The starting design is an 83-residue, four-helix minibinder set against a phage tail terminator-like protein from Endozoicomonadaceae.

Target sequence: MLSPVISALNQHLTGLDIGLPIAWENITPPDVSGSWLAVFFVPADTVGSTLGDTGLDQTTGFFQIDINAPIGGGWAELCKHSDYIQRSFRIGKQLIYDGHSVYITSSSRTGARVESGWYRQTVTINWLSYNRRDGLPGEFYQPAVTIDDTANSLLPDIFN

Starting binder sequence: NNDDDKGTKEFIKILKIMVKSPSPEEQEKHFNKLIDIINDVDFSKDYLKKMRKIAKKLQKKTKNPFVKMFLKIVILALEDKLN

Here is the predicted structure of the unmutated complex.
């Protein structure tokens, strides 16, 4: 189920209120002379899991954000936008859309480069998603693992 | 320091609750608290390494696929703070 994942990521980016025009994938880019963003959604892998009678799929992929600046204007503002975007998609961040959870698992950025007439830096956000099944109680719950023994055995190490 | 000790105790407390939670909704709620603790508290690298050690051992031991997934992400967040 990919549509809610796209929506969760796009809503979070829009909600950052960066103040730059955004060219969404397969949408005519804005006609601007200043800085702007281009966004691409790339699913990479789908791993099935058994979570009750229907199961629950787990998918991964990345969300690519190109930050484009005019050539010759320096790089400080571009790097500021890249920094803010990466901080706002921090590892472990949960995004929710229509009952679907998306988790940020890593991010990276390219070096800035001139490409197609723009000074560009790409931030890549890796994500993981799964579907929650409405009305499914804990049927996917595995037999209990004795977790107290593991945590208790490690507690002295933390406090010694 | 005092913030490290308090934060570590809270992290371990929430971690134990998460791995014992009976549903993915409850597991996710506590997972989100763990991520907040990792990001909001300025842990020493020694405490981060200890927290990572516990999370890795629990991840290896649990058979619950959602708890495994949440612990993987917790470990990634701890490793990011260590690098």
């Amino acid at each position: 189920m990919l549509s809610p994942v796209i929506s969760a990521l796009n809503q979070h980016l829009t909600g950052l209120d960066i103040g730059l025009p955004i060219a969404w994938e397969n949408i005519t880019p804005p006609d601007v002379s200043g800085s702007w963003l281009a966004v691409f959604f790339v699913p990479a892998d789908t791993v099935g899991s058994t979570l009750g009678d229907t199961g629950l799929d787990q998918t991964t992929g990345f969300f690519q954000i190109d930050i484009n600046a005019p050539i010759g204007g320096g790089w400080a503002e571009l790097c500021k936008h890249s920094d803010y975007i990466q901080r706002s998609f921090r590892i472990g961040k949960q995004l929710i859309y229509d009952g679907h959870s998306v988790y940020i698992t890593s991010s990276s950025r390219t070096g800035a480069r001139v490409e197609s007439g723009w000074y560009r830096q790409t931030v890549t956000i890796n994500w993981l998603s799964y579907n929650r099944r409405d009305g499914l109680p804990g049927e996917f719950y595995q037999p209990a693992v004795t977790i107290d023994d593991t945590a208790n055995s490690l507690l002295p190490d933390i406090f010694n | 320091n005092n913030d490290d000790d308090k934060g570590t105790k809270e992290f371990i407390k929430i971690l134990k609750i998460m791995v014992k939670s009976p549903s993915p909704e409850e597991q996710e709620k506590h997972f989100n608290k763990l991520i907040d603790i990792i990001n909001d508290v300025d842990f020493s690298k020694d405490y981060l390494k200890k927290m990572r050690k516990i999370a890795k051992k629990l991840q290896k031991k649990t058979k619950n696929p959602f708890v495994k997934m949440f612990l993987k992400i917790v470990i990634l967040a701890l490793e990011d703070k260590l690098n």

All structures and binding effects described here are predicted by computation, and none has been measured.

Binder helices 2 and 4 lie across the target's strands, with F31, F70 and I73 gathered around target Y103 and I35 against target G92. Nearby, binder E28 and N32 hydrogen-bond to target Q94, and binder D36 forms a salt bridge with target R90. Helices 1 and 3 hold the target's largely helical stretch from I147 to F159, mainly through nonpolar contacts. Every mutation is made in the binder, starting from the best design so far, the current lead.

## Trial 1: N64M, L76I, D80N

Loop residue N64 grazes target F140 and Q142. In helix 4, L76 grazes target I91 and T105, and D80 rests against I91. After these mutations, the binder is predicted to bind more loosely. M64 keeps only a light touch on Q142, I76 and N80 retain their neighbours, and binder D40 gains a salt bridge to target R90. These small changes do not explain the loss.

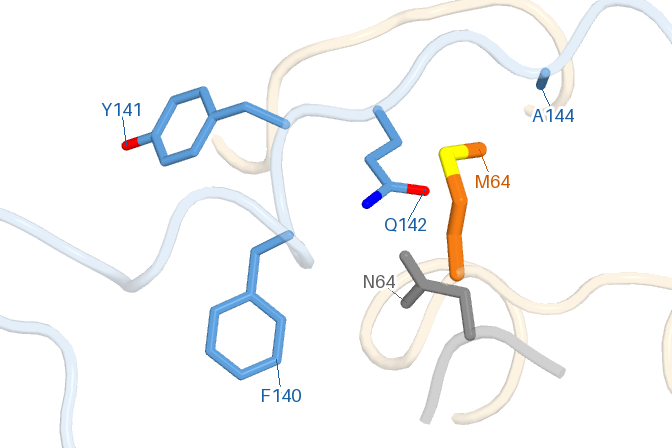
N64M near target F140, Y141, Q142 and A144, with the old side chain gray, the new one orange and target residues blue. Throughout, dashed lines are the polar contacts of just the one model drawn; the text follows the consensus of the predictions, so the two can differ.

## Trial 2: K9L, S23F, D80M

K9 in helix 1 lies against target F159, loop residue S23 brushes target F140, and D80 meets target I91. Per the model, the three mutations probably lower affinity. M80 still meets I91, but neither L9 nor F23 settles on the target. The added hydrophobic surface may go unburied, although no single mutation can be blamed.

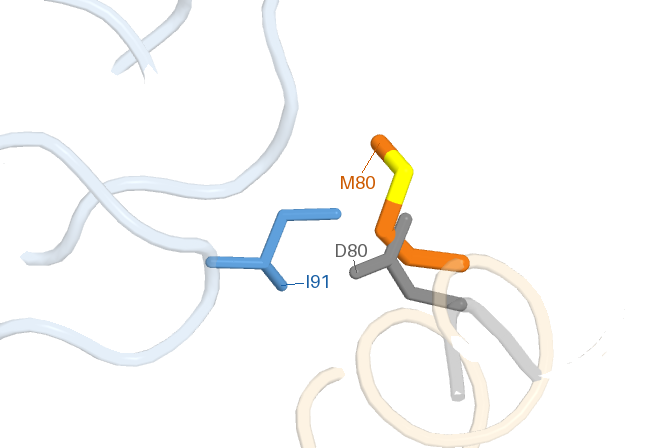
D80M beside target I91.

## Trial 3: V19A

V19 in helix 1 sits against target I147. With alanine here, predicted binding is greatly weakened relative to the current lead, still the starting design. The variant cannot be placed reliably on the target. Losing two methyl groups plausibly removes a hydrophobic contact that anchors this helix.

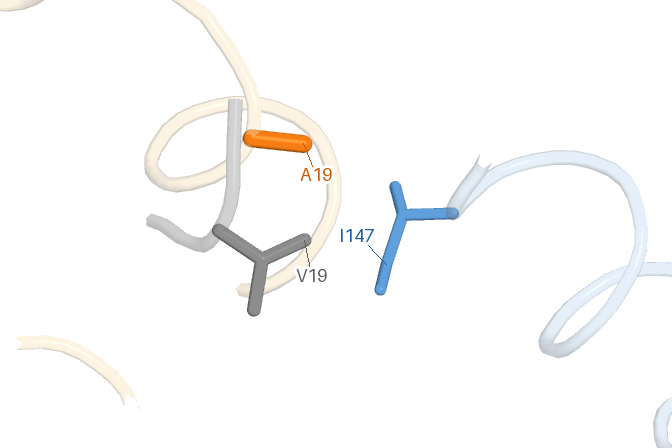
V19A overlaid on the earlier design's pose, with target I147.

## Trial 4: F31Y

F31 in helix 2 contacts target Y103. After F31Y, the modelled binder likely binds tighter, and it becomes the current lead. Y31 keeps the Y103 contact, lies against target G92 and hydrogen-bonds to its backbone, while binder P65 picks up target T54. The gain probably comes from the hydroxyl, which reaches a backbone left accessible by glycine without sacrificing ring packing.

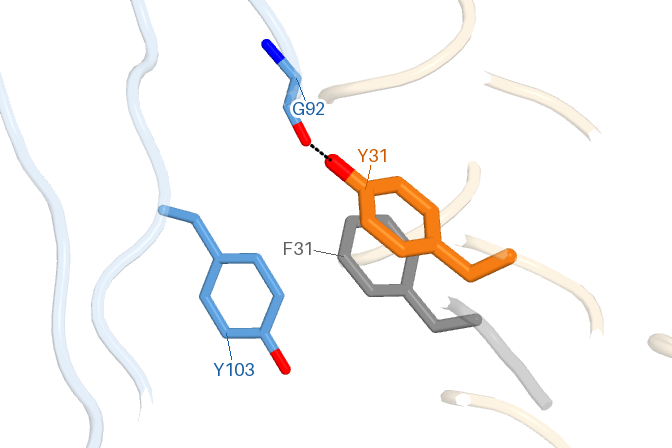
F31Y with target G92 and Y103.

## Trial 5: I35V, I73F

I35 in helix 2 covers target G92, and I73 in helix 4 meets target Y103. Per the model, this pair sharply lowers affinity. No dependable bound arrangement emerges. Shrinking one side chain while enlarging the other may spoil a close fit over the strands, but their effects cannot be separated.

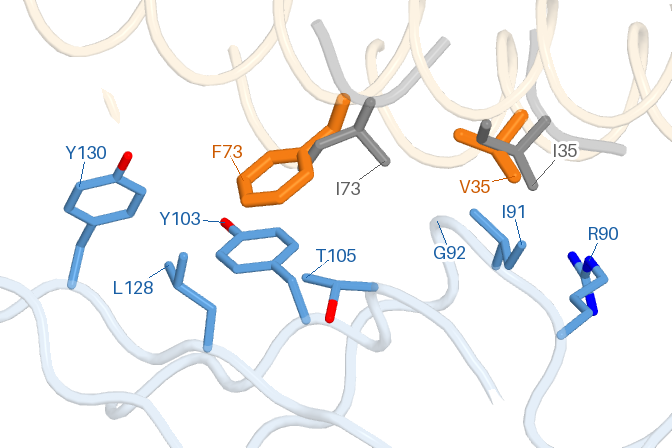
I73F and I35V amid target residues including I91, G92, Y103 and T105.

## Trial 6: K9H, L76S

K9 touches target F159, and L76 now rests on target T105. For these mutations, the prediction is weaker binding than the current lead. H9 retains F159, whereas S76 only skims target I91 and T105. Binder E28 loses its hydrogen bond to target S101, and binder P65 leaves target T54. A small polar serine may cover this patch less well than leucine.

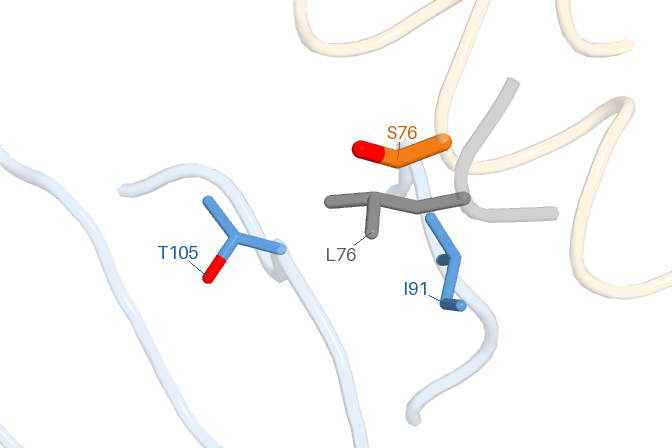
L76S with target I91 and T105.

## Trial 7: K6M, P24L, F70H

K6 in helix 1 has no lasting target contact, P24 in helix 2 meets target Y141, and F70 in helix 4 meets target Y103. After all three mutations, the binder is expected to bind tighter, and they join F31Y in the current lead.

M6 remains unengaged, L24 lies against target R132, and H70 both contacts and hydrogen-bonds to Y103. That tyrosine also gains a contact with binder M69 and loses its bond to binder E28. Histidine may suit the site by combining a flat ring with a polar partner for tyrosine, though the credit belongs to the set.

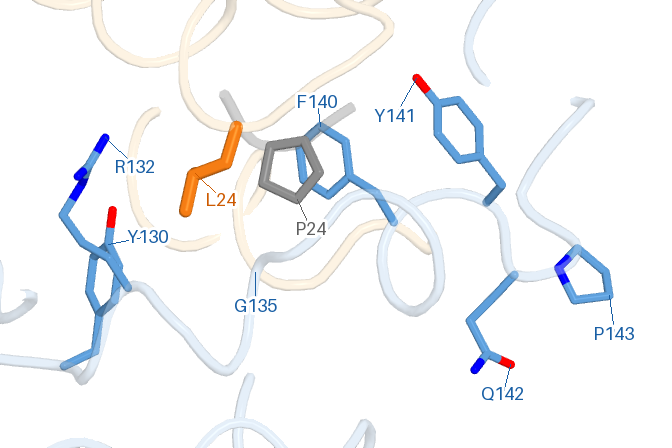
P24L among target residues including Y130, R132, G135 and Y141.

## Trial 8: Y31S

Y31 contacts target G92 and Y103 and bonds to the G92 backbone. Per the model, serine here greatly lowers affinity. S31 makes no sustained contact with the target, and new contacts elsewhere do not compensate. Serine also has a hydroxyl, so the result suggests that the ring is needed for reach and packing.

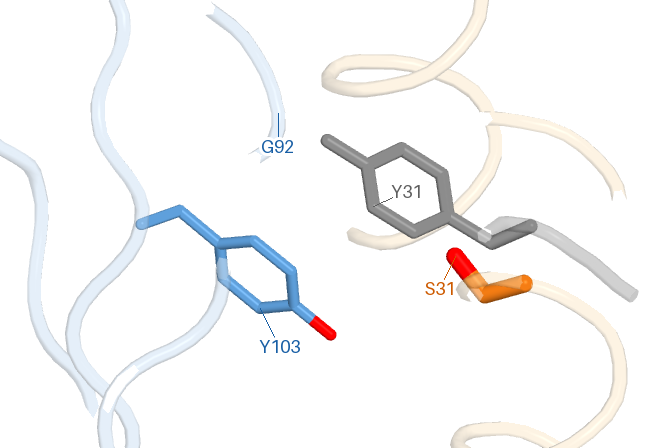
Y31S with target G92 and Y103.

## Trial 9: P22D, L58E

Loop residue P22 lightly touches target Y141, and L58 in helix 3 now only brushes target A151. Predicted binding is about unchanged, so the current lead stays. Neither acidic replacement holds the target, and the binder shifts position. The old contacts were apparently marginal enough to lose at little cost.

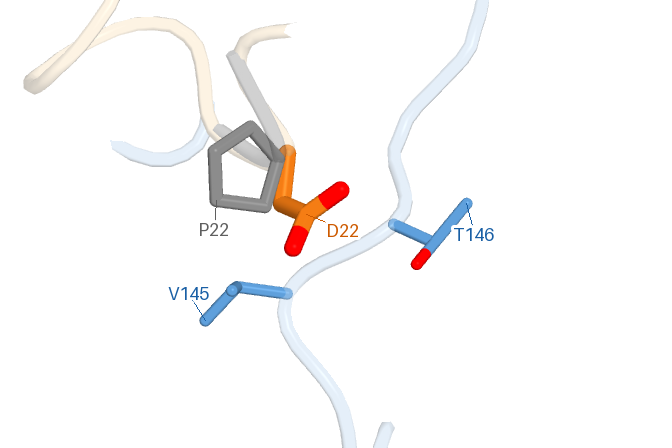
P22D near target V145 and T146, with the old binder overlaid on the new pose.

## Trial 10: L24P, Y31F

These mutations restore two starting residues, replacing L24, which meets target R132, and Y31, which bonds to target G92. After the reversions, the binder is predicted to bind more loosely. P24 returns to target Y141, and F31 contacts target G92 and Y103 without the backbone bond. This agrees with the benefit of the hydroxyl in trial 4, although losing L24 may also matter.

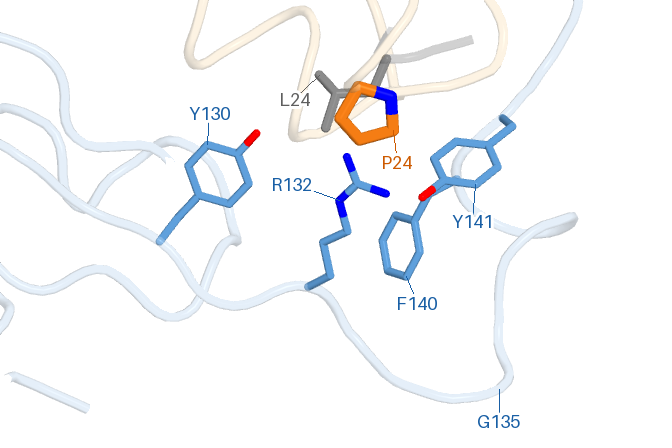
L24P with target Y130, R132, G135, F140 and Y141.

## Trial 11: P65M, I73V

In helix 4, P65 lies against target L56 and I73 against target Y103. Per the model, the pair probably leaves affinity about the same, and it is not carried forward. M65 reaches target G55 as well as L56, and V73 keeps Y103. Valine seems large enough to preserve that packing, while added contacts, including a salt bridge from binder K20 to target D148, bring no clear net benefit.

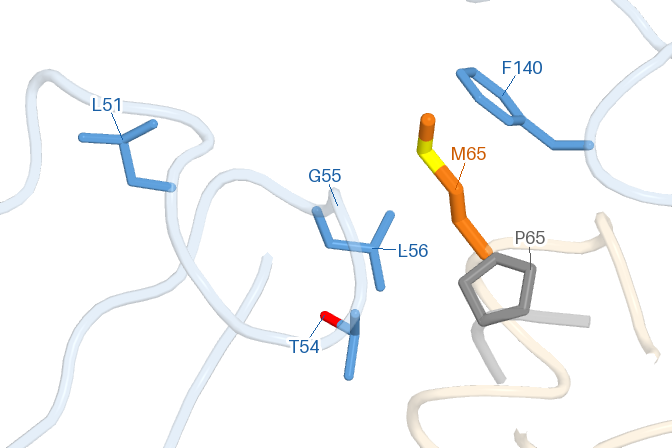
P65M with target L51, T54, G55, L56 and F140.

## Trial 12: N32L, F66M

N32 in helix 2 hydrogen-bonds to target Q94, and F66 in helix 4 contacts target L56 and Y130. Computed binding is essentially level with the current lead, which is retained. L32 only grazes Q94, while M66 keeps both neighbours. The hydrogen bond appears dispensable, and flexible, nonpolar methionine seems able to stand in for the ring.

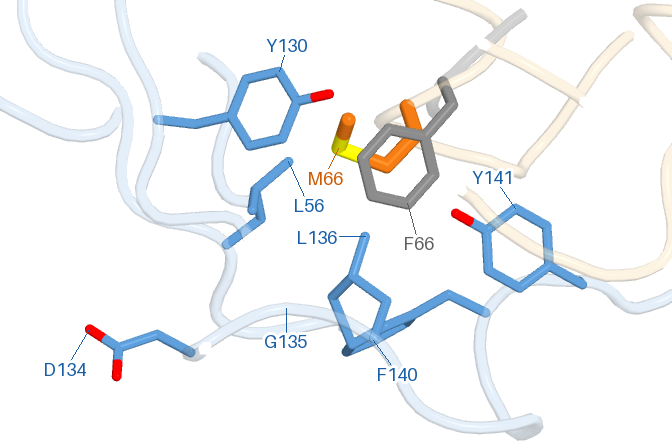
F66M among target residues including L56, Y130, D134 and G135.

## Trial 13: T8A, D40E, I73A

T8 in helix 1 meets target F159, D40 in helix 2 brushes target R90, and I73 rests on target Y103. After these mutations, the binder is expected to bind far more loosely. A8 only skims target I158, E40 has no stable partner, and A73 scarcely reaches Y103. Since valine appears tolerated at 73, alanine may be too small to fill the space, though the other mutations could contribute.

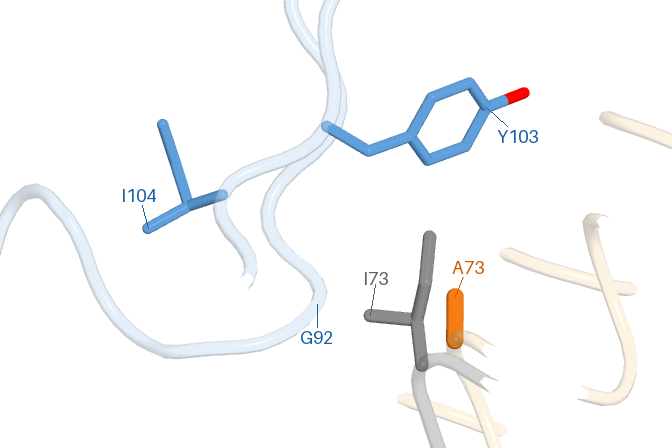
I73A with target G92, Y103 and I104.

## Trial 14: E25L, N39Y

In helix 2, E25 has no persistent target contact, and N39 lies against target R90. Per the model, this pair probably boosts affinity, and both mutations enter the current lead.

L25 meets target R132, while Y39 keeps R90 and hydrogen-bonds to the backbone of target I91. The binder shifts, and its H70 gains a hydrogen bond to target Y130. Both new side chains may benefit from lying along long arginine side chains, but neither is tested alone.

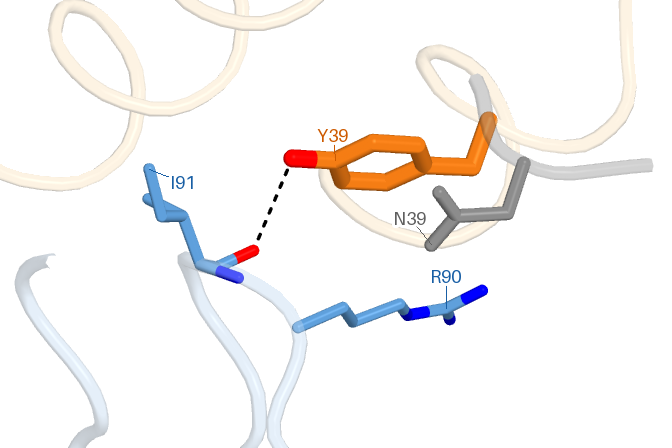
N39Y with target R90 and I91.

## Trial 15: K63R

Loop residue K63 contacts target A144. With arginine, predicted binding is about unchanged, and the current lead keeps its lysine. R63 meets target T146 instead. Exchanging one long, positive side chain for another probably trades similar peripheral contacts.

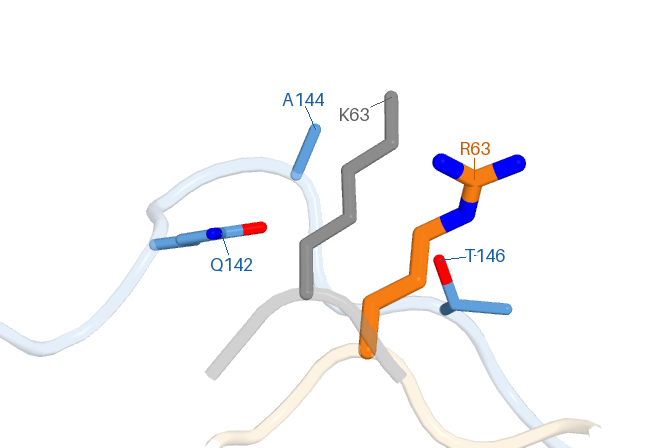
K63R with target Q142, A144 and T146.

## The resulting design

The best design comes from trial 14 and carries K6M, P24L, E25L, F31Y, N39Y and F70H. It is predicted to bind far better than the starting design, with a confidently modelled interface.

Final binder sequence: NNDDDMGTKEFIKILKIMVKSPSLLEQEKHYNKLIDIIYDVDFSKDYLKKMRKIAKKLQKKTKNPFVKMHLKIVILALEDKLN

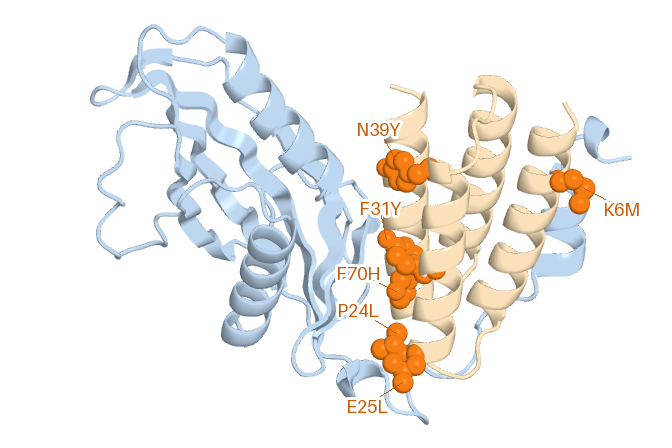
The final complex, with the target pale blue, the binder pale orange and side chains that differ from the start as orange spheres.

## What the target favors

The predictions favor a binder that packs closely around target G92 and Y103 and adds hydrogen bonds within that packing. Tyrosine at binder position 31 has the clearest support, outperforming both phenylalanine and serine. Histidine at 70, tyrosine at 39, and leucines at 24 and 25 against target R132 are favored as parts of combined changes. Binder E28 and D36 supply salt bridges to target R132 and R90, though neither is tested by mutation.

The predictions also favor branched hydrophobic side chains, with valine at 19 against target I147 and isoleucine or valine at 73 against target Y103. Binder positions 22, 32, 58, 63, 65 and 66 appear tolerant of the replacements tried. The clearest changes to avoid are alanine at 19 and serine at 31. With less certainty, because they come with other mutations, the predictions also disfavor alanine or phenylalanine at 73 and serine at 76.